A tryptophan on a target helix was the most distinctive residue of this site, with the nanobody's framework and two of its loops gathered around the ring. Beside it lay a stretch of sheet and an arginine-bearing loop. The target was a RelE/ParE family toxin of a type II toxin-antitoxin system from an unclassified Rhizobium, possibly just one domain of it. Every structure and binding effect described here was computed, and none was measured.

Target sequence: MGYTLRPQAERDIIEAVKYIADHNPVAARRLRIDLLETMRRLGDMPMLGRHRDGTAEDLRSFPEGSYLIFYRVVKDGVAIIRVLHAARDWSNAMREPRY

Starting nanobody (VHH): QVQLVETGGGLVQAGGSLRLSCAASGNIDDFDALGWFRQAPGKQRELVAAITVNGATDYADSVKGRFTISRDNTKGSVYLQMNSLKPEDTAVYYCAAAEIPSPDDSKTYWGRGTQVTVSS

A model of the two together, with the target as the first chain:
Amino acid sequence: MGYTLRPQAERDIIEAVKYIADHNPVAARRLRIDLLETMRRLGDMPMLGRHRDGTAEDLRSFPEGSYLIFYRVVKDGVAIIRVLHAARDWSNAMREPRY
Amino acid sequence: QVQLVETGGGLVQAGGSLRLSCAASGNIDDFDALGWFRQAPGKQRELVAAITVNGATDYADSVKGRFTISRDNTKGSVYLQMNSLKPEDTAVYYCAAAEIPSPDDSKTYWGRGTQVTVSS
């Protein structure tokens, strides 16, 4: 069936794209395209992502550029939970991440 | 359990080059991000460069075009090539690795640091 986006994931994508677009509109468009293409791949092959042991059951992640796509396997595809920058916990030094 | 060991620091003249290496225990593909930070005397620790498991990179503005981060999955190492060094690059450089097991959790592992001194 492909993939669905939870509301938080949809907001994550909008925020990431908007943040980059202020400085590089071409890269922002590229990020959006790449994320959507990768989410389609996850919908077709839900086991591609790394299983995250010791966390919420069935949680997986898959990298796209500097971002991590967090998702769960569901009937006939995946549900995209969050899309977060991989270096976000380095926030003291990470003021304006670029794709 | 995770150990990060930096090598390659030292004294170098302005305009010179150094290559820092960081050897990680275990498989560096298990980390979601790897990177280099630095801390100059009297200053806050700052991110210099980051690289993700799929090879995407990011750099502090002050080092763009001069520094290159790379990784070698075969050796389990991450590198920082530093060219056109300036006295303001003088700092202790730290290797770092991030695990992000869930959207609400993360952990950073730090190396012990290696001193880089750039003389004028």

Numbering runs sequentially along each chain, not by an antibody scheme. Each trial changed one binder residue in the baseline, meaning the best design up to that point.

The first trial, p.Phe31Thr in CDR1, lowered predicted affinity. Both side chains only grazed target Arg50. Binder Asp32 gained a salt bridge to that arginine, while binder Thr52 lost its hydrogen bond to the backbone of target Gly65. With so little direct contact, the phenylalanine may have mattered more for the shape of its own loop.

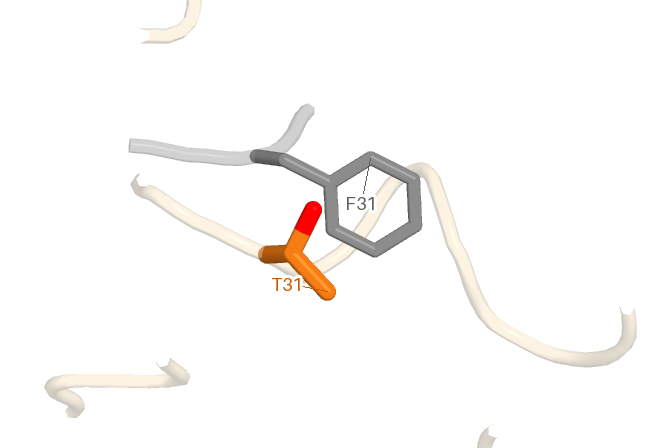
Close-up of p.Phe31Thr, with the old side chain gray and the new one orange; target residues are blue in these views, though none is near enough to be drawn here. These views use one predicted model apiece and draw its polar contacts as dashes; a bond that most other predictions lack is treated as absent in the text.

With p.Thr108Met in CDR3, predicted binding was weaker. Threonine had both packed against target Trp90 and hydrogen-bonded to it, whereas methionine kept only the packing. Binder Leu47 also lost touch with Trp90, and the bond from binder Thr52 to target Gly65 disappeared. A longer, greasier side chain seemed a poor substitute for the hydroxyl.

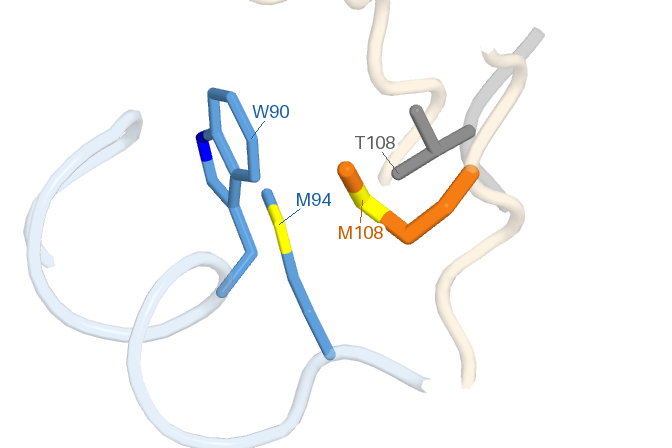
Close-up of p.Thr108Met with target Trp90 and Met94.

Predicted affinity fell with p.Pro101Gln, also in CDR3. Proline had brushed target Arg52, Thr55, Leu59 and Phe70, and glutamine made similarly faint contacts, while binder Leu47 came off target Trp90. Proline restricts the backbone, so it plausibly helped hold CDR3 in shape.

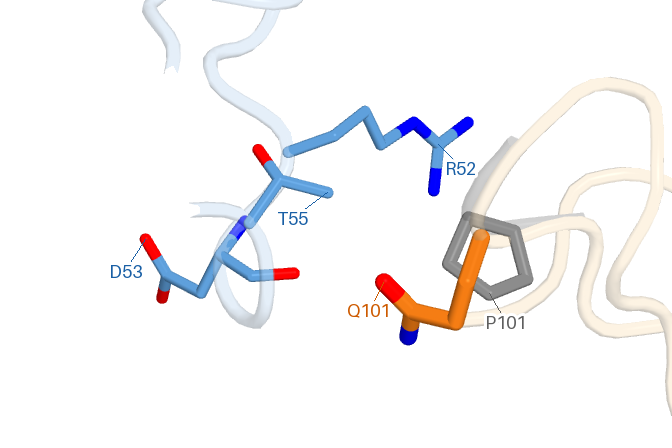
Close-up of p.Pro101Gln with target Arg52, Asp53 and Thr55.

The CDR1 change p.Asp30Gln gave weaker predicted binding. Aspartate had made a backbone hydrogen bond to target Arg50, which glutamine hardly reached. Binder Asp29 picked up such a bond instead, but binder Ile100 lost its packing on target Ala86. Removing a negative charge near the target's arginines may have added to the cost.

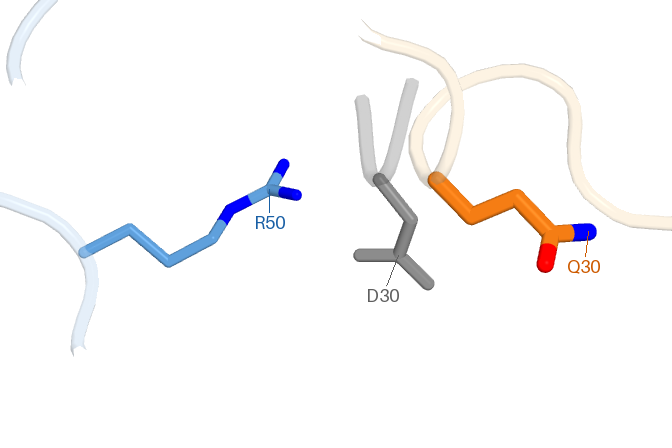
Close-up of p.Asp30Gln with target Arg50.

Nearby in CDR1, p.Asp32Trp made predicted affinity far lower. Aspartate had formed a salt bridge with target Arg52 and rested against target Leu68. The variant could not be placed on the target with confidence, so its contacts were unknown. Lost charge pairing and added bulk were both possible causes.

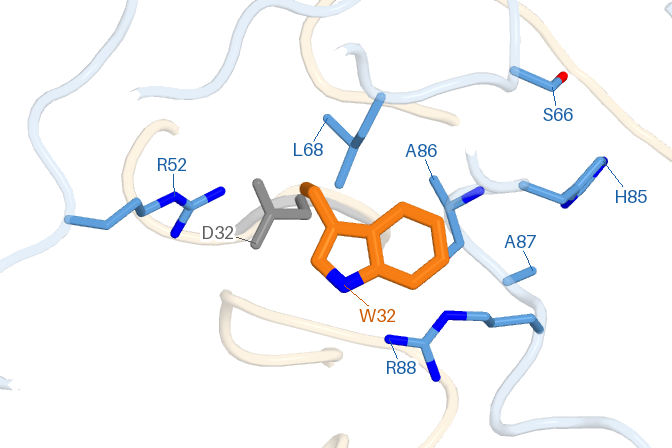
Close-up of p.Asp32Trp laid onto the earlier design's pose, with target residues including Arg52, Leu68 and Ala86.

After p.Leu34Ser in CDR1, predicted binding was weaker. Either residue made only glancing contact with target Trp90, and nothing else shifted, so the contacts did not explain the result. This position usually points into a nanobody's core, where a small polar residue might support the loop less well.

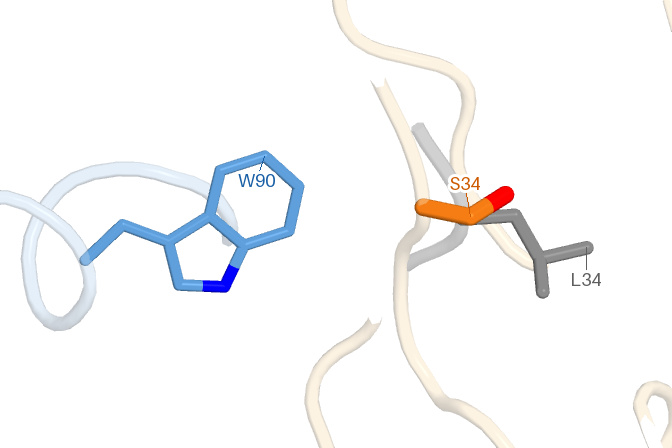
Close-up of p.Leu34Ser with target Trp90.

The CDR3 trial p.Pro101Ile left predicted affinity much lower. Isoleucine skimmed target Arg52, Gly54 and Thr55 but no longer reached Leu59 or Phe70. Binder Thr52 traded its contacts with target Gly65 and Ser66 for packing on Ala86, and binder Leu47 left target Trp90. That polar and hydrophobic replacements both lost ground suggested a role for proline's backbone geometry.

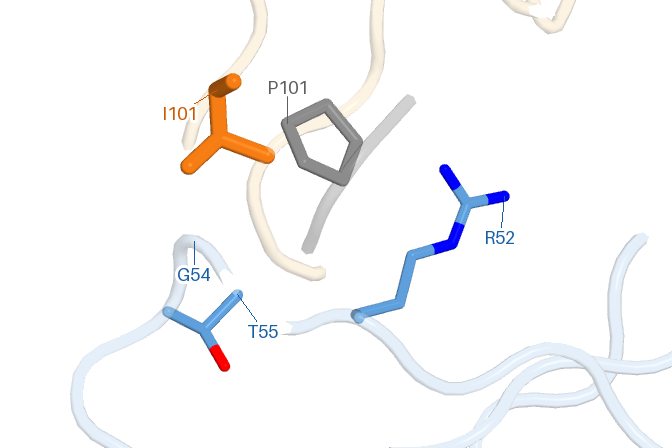
Close-up of p.Pro101Ile with target Arg52, Gly54 and Thr55.

Predicted binding was far weaker with p.Asp104Gly in CDR3. Aspartate had only just reached target Arg88, and glycine had no consistent contact at all. So small a difference hardly accounted for the drop. Longer-range attraction to the arginines may have been lost, or glycine may have loosened the loop.

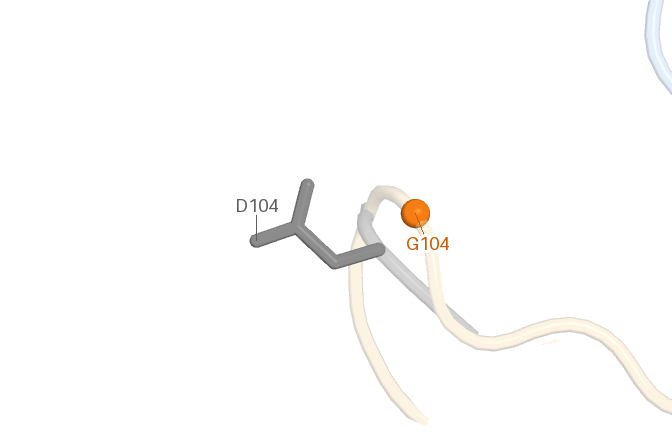
Close-up of p.Asp104Gly, with no target residue near enough to be drawn.

Back in CDR1, p.Asp32Thr sharply lowered predicted affinity. As with tryptophan, no reliable binding arrangement emerged. Threonine is close to aspartate in size, so bulk could not explain both results. The likelier common cause was loss of the carboxylate that paired with target Arg52.

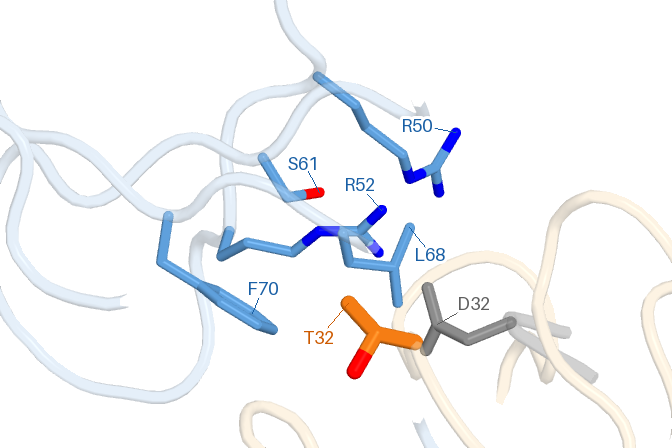
Close-up of p.Asp32Thr with target Arg50, Arg52, Ser61, Leu68 and Phe70.

One residue along, p.Ala33Leu raised predicted affinity and became the baseline. Leucine lay against target Ala86 and Trp90, as alanine had, and presumably filled that hydrophobic space more completely. Binder Asp32 added a salt bridge to target Arg50, binder Leu47 reached target Ala87, and binder Asp58 hydrogen-bonded to target Ser66. In exchange, binder Thr52 lost its hold on target Gly65 and Ser66, and binder Val53 left target Pro63.

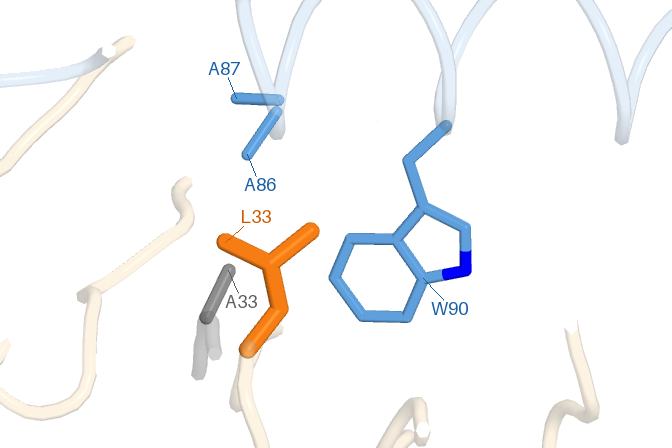
Close-up of p.Ala33Leu with target Ala86, Ala87 and Trp90.

In CDR3, p.Ile100Val weakened predicted binding. Valine kept the backbone hydrogen bond to target Arg52 and the packing on Leu68, but lost Phe70, probably because it is one carbon shorter. Binder Val53 regained target Pro63, while the recently gained links from binder Asp32 and Leu47 to target Arg50 and Ala87 disappeared.

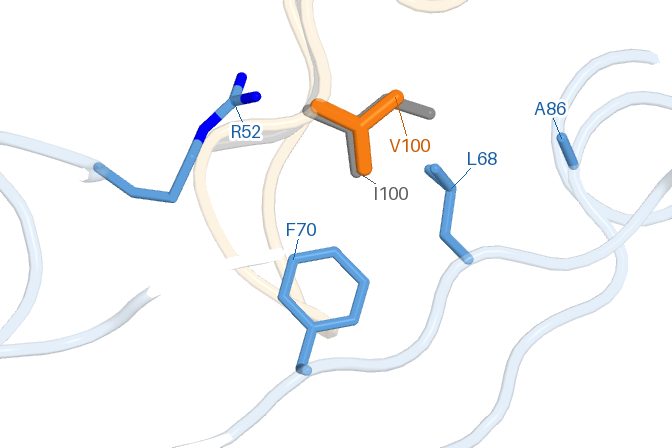
Close-up of p.Ile100Val with target Arg52, Leu68, Phe70 and Ala86.

The CDR2 change p.Thr52Leu gave stronger predicted binding and joined Leu33 in the baseline. Threonine by then scarcely touched target Gly65, whereas leucine settled against target Ser66 and Ala86. Binder Val53 returned to target Pro63 and binder Pro101 packed against target Arg52, although binder Ile100 lost its backbone bond there. The gain may have come from re-engaging a position that had drifted from the target.

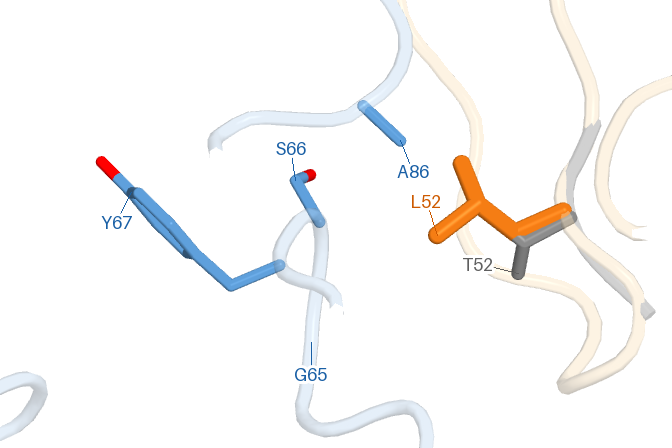
Close-up of p.Thr52Leu with target Gly65, Ser66, Tyr67 and Ala86.

With p.Leu52Asn, predicted affinity was essentially unchanged, and leucine stayed. Asparagine replaced the packing on target Ser66 and Ala86 with a hydrogen bond to the Gly65 backbone. Binder Ile100 recovered its bond to target Arg52, but binder Asp29 and Asp32 lost their links to target Arg50, and binder Val53 left Pro63. This position apparently could work through either packing or hydrogen bonding.

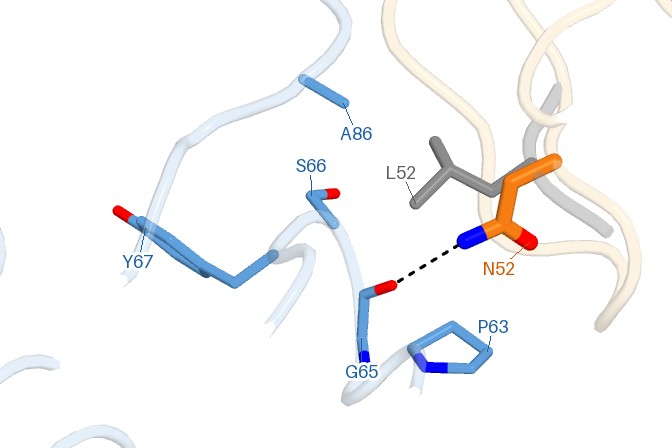
Close-up of p.Leu52Asn with target Pro63, Gly65, Ser66, Tyr67 and Ala86.

Predicted affinity dropped steeply with p.Thr108Tyr in CDR3. Tyrosine still leaned on target Trp90 but made no hydrogen bond to it, and it touched Ala93 in place of Met94. Binder Leu47, Val53 and Asp58 lost contacts with target Ala87, Pro63 and Ser66, respectively. Its hydroxyl, at the far end of a ring, was probably too distant to stand in for threonine's.

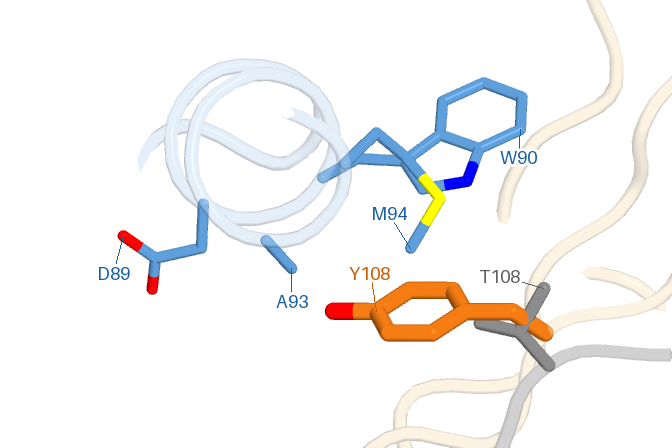
Close-up of p.Thr108Tyr with target Asp89, Trp90, Ala93 and Met94.

For p.Val53Tyr in CDR2, predicted affinity was higher, and the change was carried forward. Valine had touched only target Pro63, while tyrosine spanned Arg50, Pro63 and Leu68. An aromatic ring suits such a patch, since it can lie against both hydrocarbon and an arginine's flat charged group. Binder Leu52 also reached target Leu68, and binder Phe31 made a backbone bond to target Arg50 as binder Asp30 lost its own.

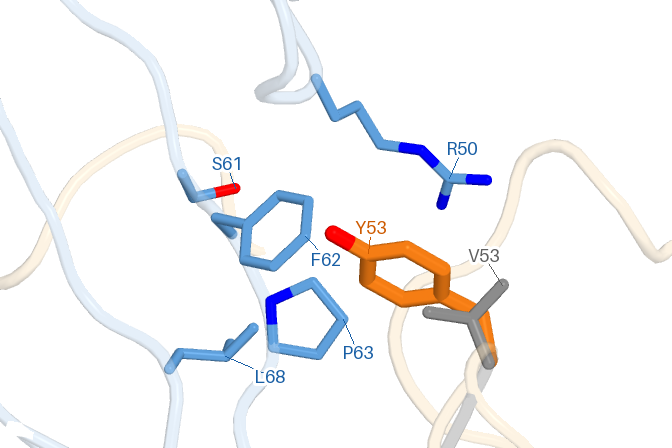
Close-up of p.Val53Tyr with target Arg50, Ser61, Phe62, Pro63 and Leu68.

The CDR3 change p.Glu99Phe left predicted binding about the same and was not kept. Glutamate had been at the fringe of target Arg52, and phenylalanine found no lasting partner. Binder Pro101 lost its packing on target Thr55. Evidently not every acidic residue near the arginines mattered.

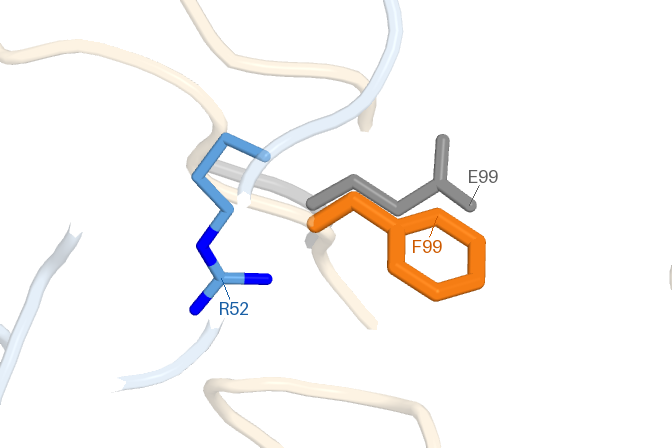
Close-up of p.Glu99Phe with target Arg52.

In CDR2, p.Tyr53Lys made predicted binding much weaker. The ring's packing was lost, and lysine put a positive charge close to target Arg50. Binder Asp29, Asp30 and Phe31 lost their backbone bonds to target Arg50 and Arg52, though binder Ile100 regained its bond to Arg52. Repulsion probably compounded the lost packing.

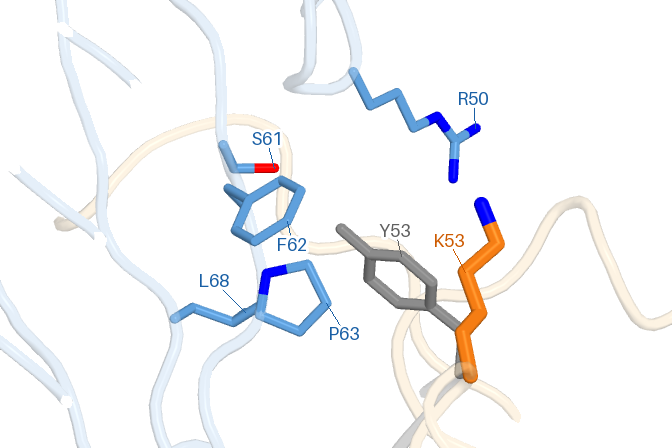
Close-up of p.Tyr53Lys with target Arg50, Ser61, Phe62, Pro63 and Leu68.

With p.Thr108Val in CDR3, predicted affinity was far lower. Valine has nearly threonine's shape and kept the packing on target Trp90 and Met94, but it could not make the hydrogen bond. Binder Asp30, Phe31 and Leu47 also lost contacts, and neither a salt bridge from binder Asp104 to target Arg82 nor a restored Ile100 backbone bond compensated. Methionine, tyrosine and valine all lacked the bond to Trp90, which pointed to threonine's hydroxyl as the important feature.

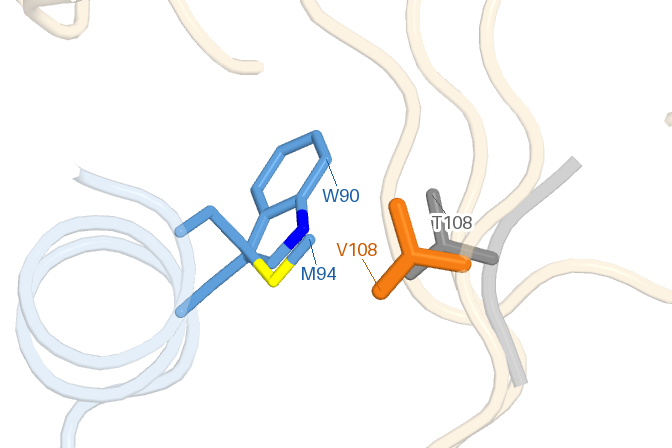
Close-up of p.Thr108Val with target Trp90 and Met94.

The best design overall was p.Ala33Leu/p.Thr52Leu/p.Val53Tyr, with a confidently modelled interface and predicted affinity far higher than at the start.

Final sequence: QVQLVETGGGLVQAGGSLRLSCAASGNIDDFDLLGWFRQAPGKQRELVAAILYNGATDYADSVKGRFTISRDNTKGSVYLQMNSLKPEDTAVYYCAAAEIPSPDDSKTYWGRGTQVTVSS

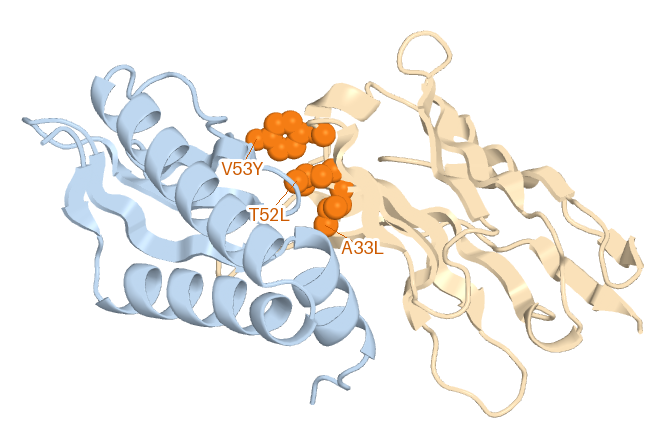
The whole final complex, with the target pale blue, the binder pale orange and the side chains that differ from the start as orange spheres.

For this target, the predictions favored a hydrophobic cradle around its Trp90 and Met94, built from binder Leu33, Phe37, Leu47, Ala50, Ala96, Ala98 and Trp110. Of those positions only 33 was varied, and it preferred leucine to alanine. Binder position 108 needed threonine, apparently for its well-placed hydroxyl. Against target Arg50 and Arg52, the predictions favored aspartate at binder 32 above all, with Asp30 alongside. In CDR2, tyrosine at 53 covered target Arg50, Pro63 and Leu68, while 52 did equally well with leucine or asparagine. Binder Ile100 and Pro101 were worth keeping, as were Phe31, Leu34 and Asp104 despite their faint contacts. The changes to avoid, by these predictions, were a positive charge beside target Arg50, loss of the acid at binder 32, replacement of Thr108 or Pro101, and glycine at 104.